Researcher: The target is 3-oxoacyl-[acyl-carrier protein] reductase from the Terrabacteria group.

Target sequence: MALADPHNQFDVNVKGVFFTVQKLQGLLNDGASVVLNASAVHEKGSPMGSVYFATKAAVRSFARSLAAELAPRKVRVNVMSPGFVFTDFQAKMGLPPEALDAFAASIRQASPLGREGKPHEIAHAVVFLASDEASFVTGEDLVVDGGYMHV

Starting binder sequence: MSPSRELLLEVLEELYAEGDVDFDFIFVNPPTDEDDPDEYFAIIRDGEVRGVDPNEDLREEVEEVLAS

The two are predicted to dock like this:
């Protein structure tokens, strides 16, 4: 909790995202697809994540409003909410190898599919939302977390 | 999958593998006329273009708007 700076996270994750989309609206063609990033991590209470997850909830709300506003232009707006992907991200936290192993093990133990996600599994979901194959999908939140949050 | 979507997939896989999973947003535009049939995209993170279709003018346009 004390490690999070609400001003910085809200300025970046909420205000920054909103104004970036607002500024870039003029570059969207009719029929465009917009994908915003959120997170499936999560309701179970991370002591250091409360502000971060609040900002991602705000992003989900933005997506629904933007989808409604941009629908006359046939622009779709959706959210991608990834779960845990064990990548260089965890190494950037500066944890020793044993702590990283313990963290990964806890994720696998808590996850219905018994593992973290892979980069390509998230990337494919984003491409799906961006593509015409998702032509009837707008205002949605696609959770790609192996069931971690809701199962 | 179109060539632009294949490139988008490659860029995203690289970003997620690097641990750069936090993008602000991505947009994909459909073609605007029959002379330019390809989709094009931009990936925005922290107010910067992280990835873009190799359309030579798109990056500059996005950067100018973001710099406002």
């Amino acid at each position: 909790m004390a490690l999070a700076d609400p001003h910085n996270q809200f300025d970046v994750n909420v205000k920054g995202v909103f104004f970036t989309v607002q500024k870039l609206q003029g570059l969207l063609n009719d029929g465009a697809s917009v994908v915003l990033n959120a997170s499936a991590v999560h309701e179970k209470g991370s002591p250091m994540g409360s502000v971060y997850f609040a900002t991602k909830a705000a992003v989900r709300s933005f997506a629904r409003s933007l989808a409604a506003e941009l629908a006359p232009r046939k622009v779709r707006v959706n959210v991608m909410s990834p779960g845990f992907v064990f990548t260089d991200f965890q190494a950037k936290m500066g944890l020793p190898p044993e702590a990283l192993d313990a963290f990964a093990a806890s994720i696998r133990q808590a996850s219905p599919l018994g593992r973290e996600g892979k980069p390509h599994e998230i990337a494919h979901a984003v491409v799906f939302l961006a593509s015409d194959e998702a032509s009837f999908v707008t205002g949605e939140d696609l959770v790609v977390d192996g069931g971690y949050m809701h199962v | 999958m179109s060539p632009s979507r294949e490139l988008l997939l490659e860029v995203l896989e690289e970003l997620y593998a690097e641990g750069d999973v936090d993008f602000d947003f991505i947009f994909v535009n459909p073609p605007t006329d029959e002379d330019d049939p390809d989709e094009y995209f931009a990936i925005i993170r922290d107010g910067e273009v992280r990835g873009v279709d190799p359309n030579e003018d798109l990056r500059e346009e996005v950067e100018e708007v973001l710099a406002s």

All structures and effects on binding here are computed, not measured.

The binder's Ala17, in its first helix, rests against target Pro119. Is the prediction a gain, a loss or no change from Ala17→Arg?

Modeller: No real change, so the starting design remains the parent. Arg17 keeps the Pro119 contact and forms a backbone hydrogen bond with target Asp88. That bond needs no particular side chain, and the long, charged one appears to add little.

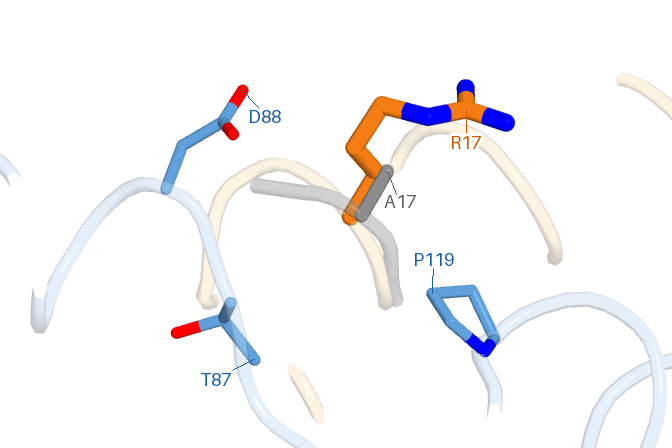
Ala17→Arg near target Thr87, Asp88 and Pro119, with the old side chain gray, the new one orange and target residues blue. Only one of the repeated predictions is pictured each time, with dashes for its possible hydrogen bonds; the text goes by what most predictions agree on, which may be fewer bonds.

Researcher: I'm considering ordering Arg5→Gly/Leu9→Tyr/Phe25→Asn. In the first helix, Arg5 touches target Val127 and Ser131, and Leu9 meets Ala123, His124 and Val127. Phe25, on the first strand, contacts target Thr20, Val21, Leu24, Val34 and Leu36. Is predicted binding better or worse?

Modeller: Worse. Gly5 only grazes Val127, Tyr9 trades Val127 for target His120, and Asn25 retains just Thr20 and Leu36. A polar amide probably suits that greasy patch poorly, but any of these changes could contribute.

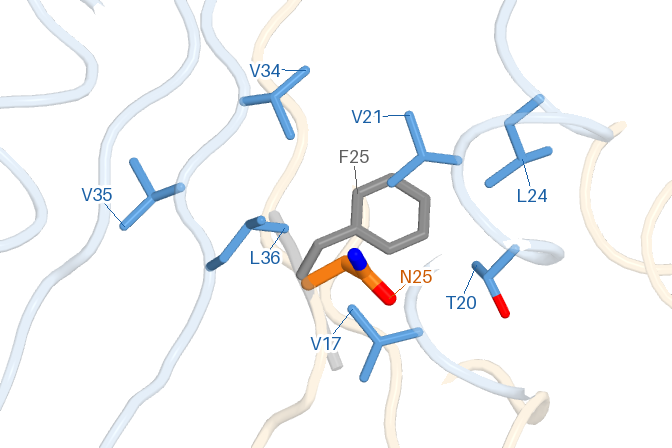
Phe25→Asn beside target Thr20, Val21, Leu24, Val34 and Leu36.

Researcher: Along that strand, Val28 makes a backbone hydrogen bond with target Ser33 and touches Ala130. Binder Asn29 contacts target Leu28 and bonds to the backbone of target Leu27 and Asn29. Is Phe25→Val/Val28→Tyr/Asn29→Gln predicted to be enhancing, neutral or detrimental?

Modeller: Neutral, so the parent stays. Val25 touches Thr20, Val21 and Leu36, Tyr28 keeps valine's contacts, and Gln29 loses asparagine's hydrogen bonds. New backbone bonds reach target Asn37, so gains and losses may cancel.

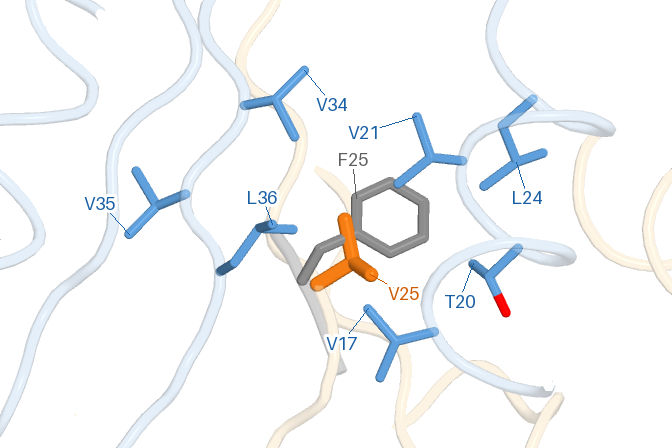
Phe25→Val, from the combined mutant, beside target Thr20, Val21, Leu24 and Leu36.

Researcher: What about Phe25→Val alone, in that same hydrophobic patch: gain, loss or no change?

Modeller: A predicted gain, and this becomes the parent. Val25 gives up target Leu24 and Val34, but binder Phe23 and Asp24 gain backbone hydrogen bonds to target Asn37, and Phe23 reaches Val126. Valine is compact, hydrophobic and well suited to strands, so it may let this strand settle against the target's. The accompanying changes in the previous mutant apparently offset that benefit.

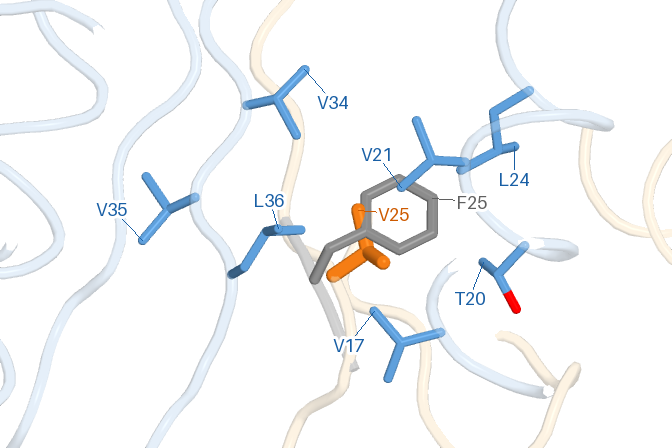
Phe25→Val alone, with target Thr20, Val21, Leu24, Val34 and Leu36.

Researcher: Would Val28→Pro, where the binder's backbone pairs with target Ser33, be expected to bind better or worse than this parent?

Modeller: Worse. Pro28 touches Ser33 and Ala130, but the backbone bond disappears, as does binder Phe23's hold on target Val35 and Leu36. Proline has no amide hydrogen to donate, and likely disrupts the strand pairing.

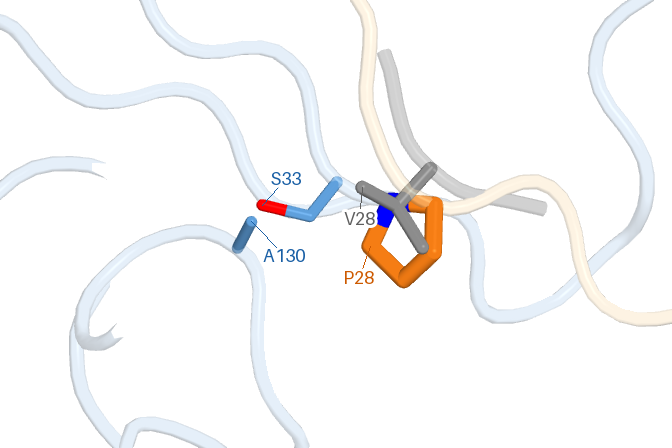
Val28→Pro next to target Ser33 and Ala130.

Researcher: How would you classify Val28→Phe, at the same spot beside target Ser33 and Ala130?

Modeller: Neutral in the prediction, and not kept. Both the backbone bond and the Ala130 contact survive. The ring finds no new partner, suggesting that the backbone matters most here.

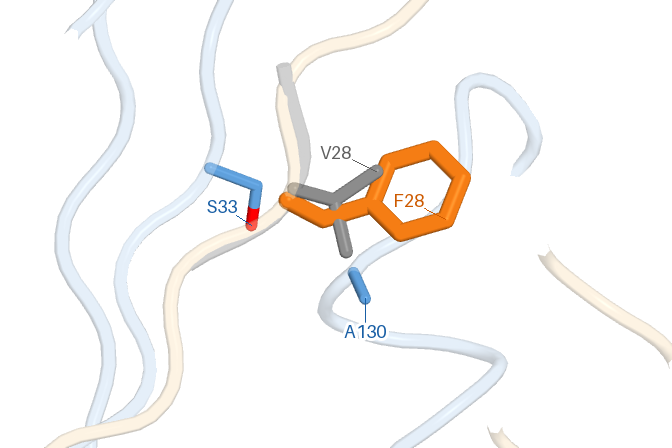
Val28→Phe next to target Ser33 and Ala130.

Researcher: Binder Asp20, in a loop, has no consistent target contact. Pro30, just beyond the strand, lies against target Asn29, Gly31 and Ala32. Gain, loss or no change from Asp20→Ala/Val28→Phe/Pro30→Arg?

Modeller: A predicted loss. Arg30 forms a salt bridge with target Asp132 but gives up the close fit against Asn29 and Ala32. Ala20 finds no steady partner, and Phe28 behaves as before. Since Phe28 alone is neutral, suspicion falls on the loop changes, perhaps through lost proline rigidity.

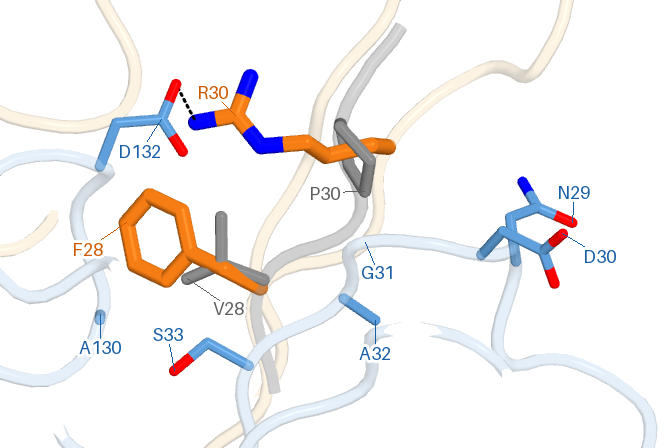
Pro30→Arg and Val28→Phe near target Asn29, Gly31, Ala32, Ser33 and Asp132.

Researcher: In the current parent, Ala17 only brushes target Thr87, Asp88 and Pro119. If I order Ala17→Leu, should I expect better or worse binding?

Modeller: Neither; it is predicted to be about the same. Leu17 sits more firmly against Pro119, but as with arginine, extra reach brings no evident benefit. Alanine stays.

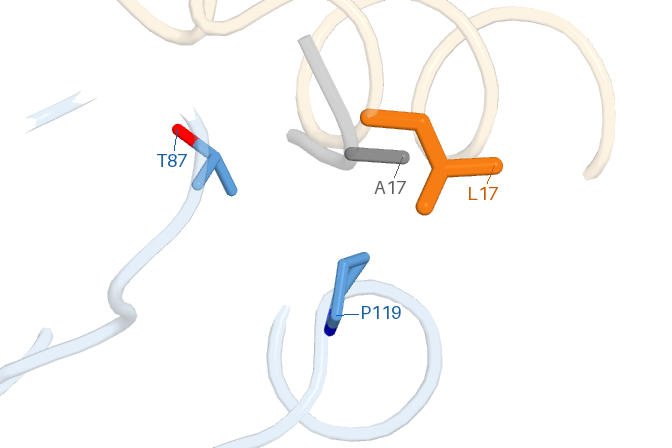
Ala17→Leu near target Thr87 and Pro119.

Researcher: Arg5 now has a salt bridge to target Glu133, besides touching Val127 and Ser131. With Asp20 unengaged and Val28 paired with target Ser33, how does Arg5→Lys/Asp20→Glu/Val28→Ser classify?

Modeller: Predicted neutral, and not carried forward. Lys5 loses the salt bridge but adds target Ala130, while Glu20 remains unengaged. Ser28 loses Ala130 and preserves the backbone bond, consistent with that bond being the position's main job.

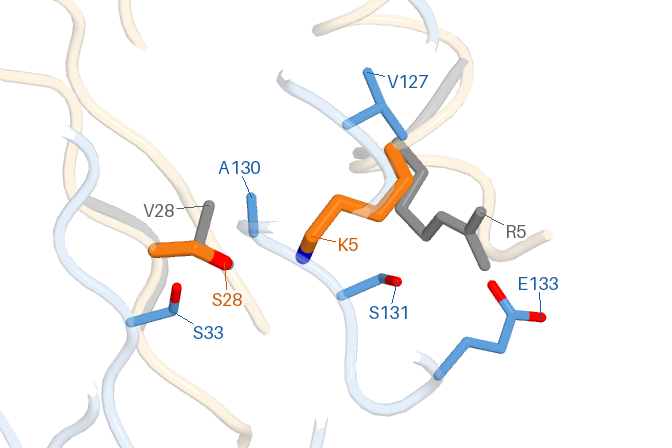
Arg5→Lys and Val28→Ser with target Ser33, Val127, Ala130, Ser131 and Glu133.

Researcher: Phe27, on the binder's first strand, nestles against target Leu24 and Leu28. Gain, loss or no change from Phe27→Glu?

Modeller: A predicted loss. Glu27 still reaches both leucines, but placing a carboxylate against hydrocarbon is probably costly. The strand also loses backbone hydrogen bonds to target Asn37 and Leu27, from binder Asp24 and Asn29 respectively.

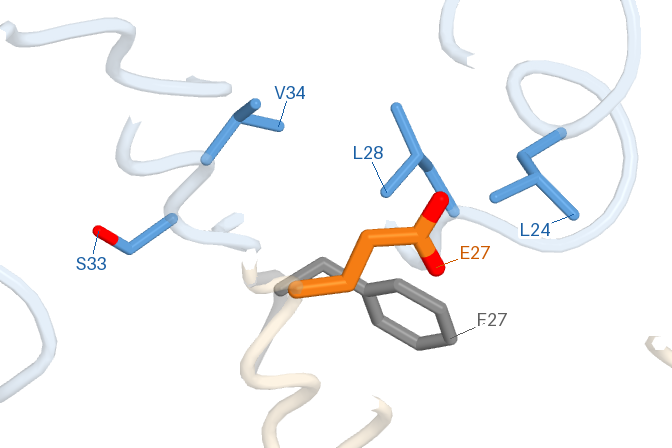
Phe27→Glu among target Leu24, Leu28, Ser33 and Val34.

Researcher: Binder Glu13 touches target His120. In the second helix, Val62 meets target Leu27, while Leu66 touches Leu24 and bonds through backbone to Lys23. Is Glu13→Leu/Val62→Leu/Leu66→Tyr expected to bind better or worse?

Modeller: Far worse. Leu13 spreads onto target Pro119 and Ala123, Leu62 keeps Leu27, and Tyr66 touches Lys23 and Leu24 without the hydrogen bond. Binder Phe23 loses target Leu36. Added bulk may shift the fit, but the contacts don't explain so large a drop or single out a change.

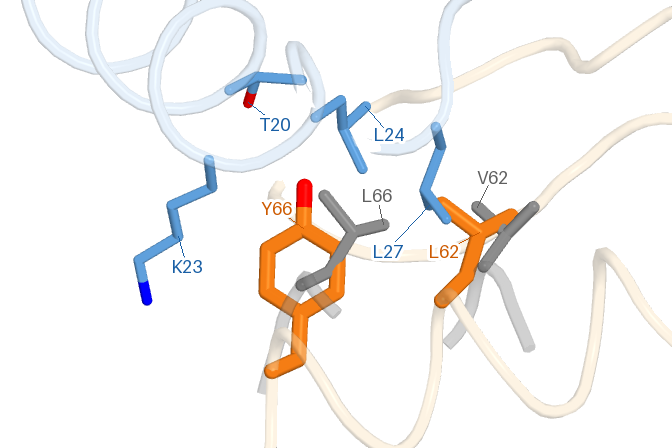
Leu66→Tyr and Val62→Leu facing target Thr20, Lys23, Leu24 and Leu27.

Researcher: Arg5→Asn replaces the residue that meets target Val127, Ser131 and Glu133. Enhancing, neutral or detrimental?

Modeller: Neutral by prediction, so arginine stays. Asn5 keeps only Val127, which binder Met1 now touches too. The salt bridge seems dispensable, perhaps because water competes for charges at the interface's edge.

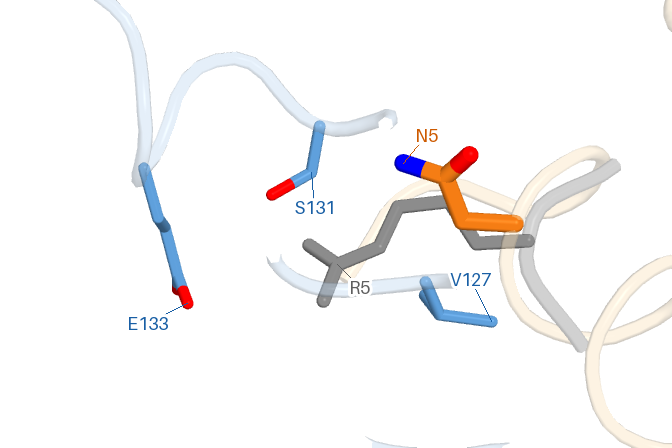
Arg5→Asn near target Val127, Ser131 and Glu133.

Researcher: Binder Leu8 touches target Val127, Tyr16 lies against Pro119 and Ile122, and Asp24 meets Val17 while bonding through backbone to Asn37. Gain, loss or no change from Leu8→Arg/Tyr16→Lys/Asp24→Ala?

Modeller: A large predicted loss. The binder has no reliable placement, so new contacts can't be described. Putting positive charges on the helix's hydrophobic face is a plausible cause, though Ala24 may contribute too.

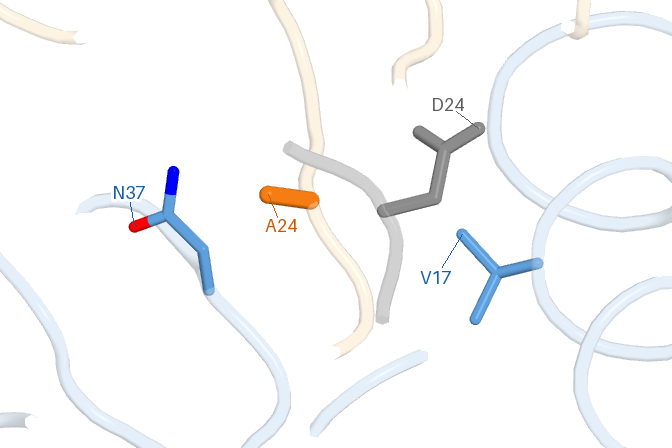
Asp24→Ala with target Val17 and Asn37.

Researcher: Val65, near the end of the second helix, contacts target Lys23 and Leu27. Would an order of Val65→Ala bind better or worse?

Modeller: Neither, according to the prediction, and the parent is unchanged. Ala65 only skims that surface, and binder Glu61 loses Leu27 as well. These peripheral contacts apparently contribute little.

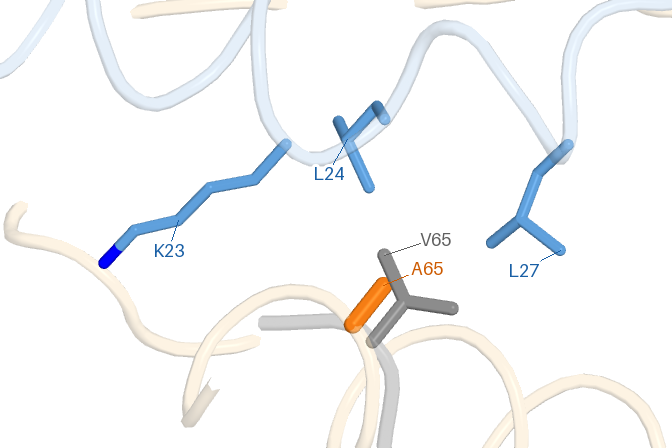
Val65→Ala opposite target Lys23, Leu24 and Leu27.

Researcher: How does Arg5→Thr/Val25→Phe/Phe27→Ser classify? Arg5 reaches target Val127, Ser131 and Glu133; Val25 meets Thr20, Val21 and Leu36; Phe27 covers Leu24 and Leu28.

Modeller: Predicted detrimental. Thr5 and Ser27 make only glancing contacts. Phe25 regains Leu24 and Val34, but binder Asp24 loses its backbone bond to target Asn37. Reversing the helpful valine change and removing the ring at 27 could both matter; this mutant doesn't separate them.

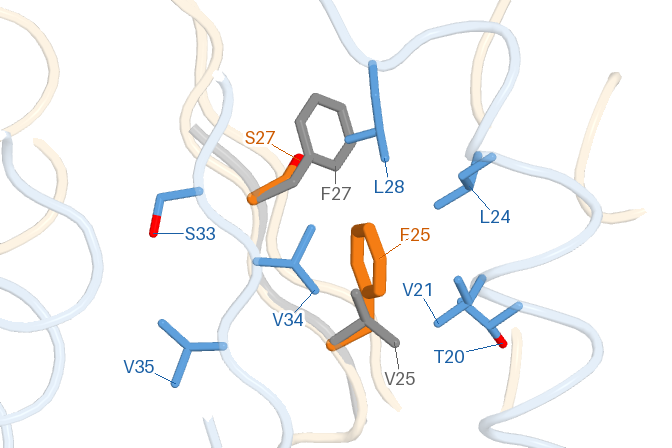
Val25→Phe and Phe27→Ser with target Thr20, Val21, Leu24, Leu28, Val34 and Val35.

Researcher: In the loop before the binder's first strand, Val21 has no stable partner and Asp22 just brushes target Asn37 and Ser39. Val65 touches target Lys23 and Leu27. Gain, loss or no change from Val21→Asp/Asp22→Ala/Val65→Ala?

Modeller: A predicted gain, making this the parent. Asp21 hydrogen bonds to target Tyr52 and forms a salt bridge with Lys56, while Ala22 and Ala65 make only faint contact. Binder Tyr16 and Asp20 gain hydrogen bonds to target Asn37. Because Ala65 alone is neutral, the loop changes probably account for the gain, placing an acid where it has complementary partners. Their individual shares are unresolved.

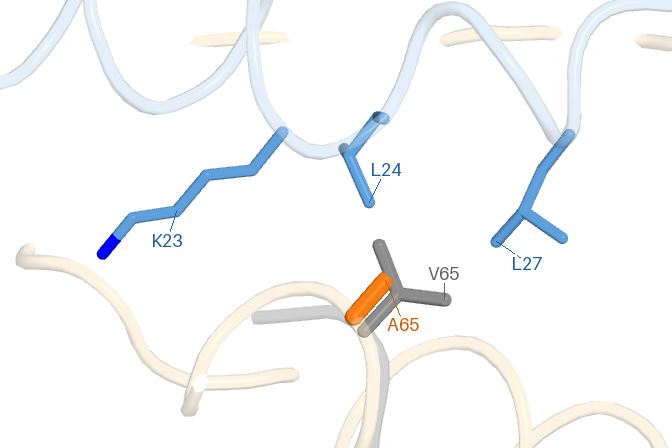
Val65→Ala, from the combined mutant, opposite target Lys23, Leu24 and Leu27.

Researcher: Binder Leu66 now touches target Thr20 and Leu24, with a backbone bond to Lys23. Is Leu66→Phe worth ordering: better or worse?

Modeller: Predicted binding is worse. Phe66 touches all of those residues but loses the hydrogen bond, as tyrosine does. A rigid ring may fit the helix end less well than leucine.

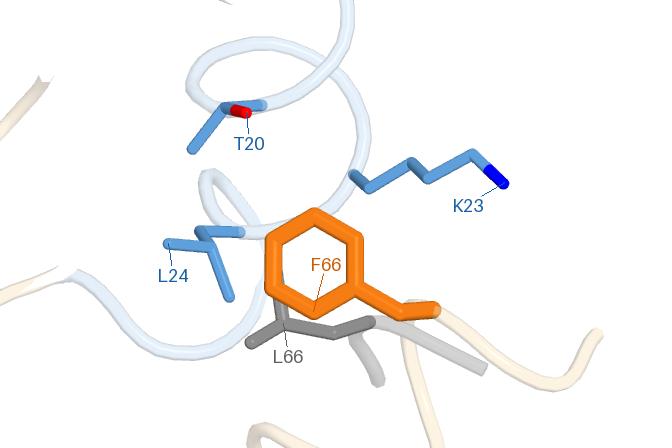
Leu66→Phe against target Thr20, Lys23 and Leu24.

Researcher: Val28 still pairs with target Ser33 and touches Ala130. In this parent, is Val28→Phe enhancing, neutral or detrimental?

Modeller: Predicted neutral again, so valine stays. Phe28 keeps the same contacts, which supports the idea that this position tolerates bulk while its backbone stays paired.

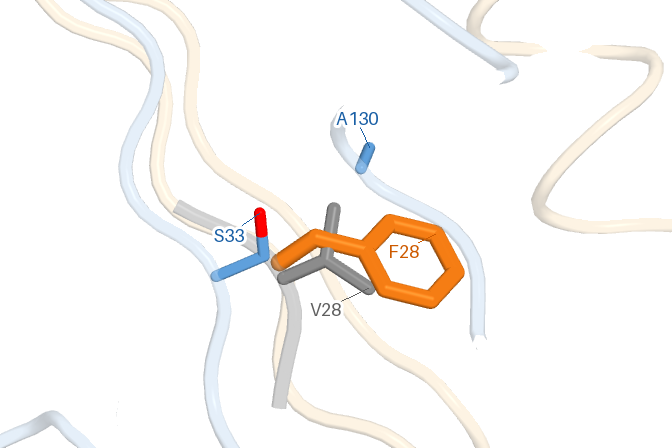
Val28→Phe in the updated parent, with target Ser33 and Ala130.

Researcher: Which design comes out best, and what does this target want?

Modeller: The best carries Val21→Asp/Asp22→Ala/Phe25→Val/Val65→Ala. It is predicted to bind far better than the start, with a confidently modelled interface.

Final binder sequence: MSPSRELLLEVLEELYAEGDDAFDVIFVNPPTDEDDPDEYFAIIRDGEVRGVDPNEDLREEVEEALAS

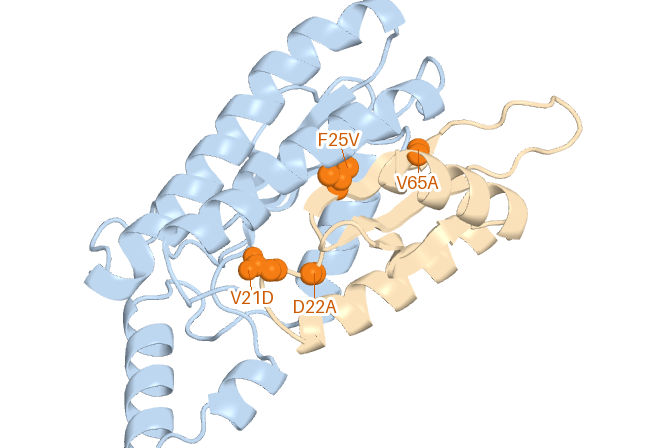
The final complex, with the target pale blue, the binder pale orange and side chains that differ from the start as orange spheres.

The predictions favor a binder strand paired with the target's, joining binder Asp24, Ile26 and Val28 to target Asn37, Val35 and Ser33 through their backbones. They favor compact, hydrophobic valine at binder position 25 and phenylalanine at 27, against the target's leucines. In the preceding loop, they favor Asp21 facing target Tyr52 and Lys56, together with Ala22.

Binder Leu8, Leu9, Leu12 and Tyr16 cover the target helix from Pro119 to Val127, and with Phe23 supply hydrophobic contact that looks worth preserving, though none is tested alone. Leu66 is preferred to an aromatic ring. Binder positions 5, 17, 28 and 65 tolerate some variety.

The predictions argue against proline at 28, an acid at 27 and, less directly, positive charges on the first helix's hydrophobic face. Extra contacts or a new salt bridge don't guarantee improvement; both predicted gains come with added hydrogen bonding to target Asn37.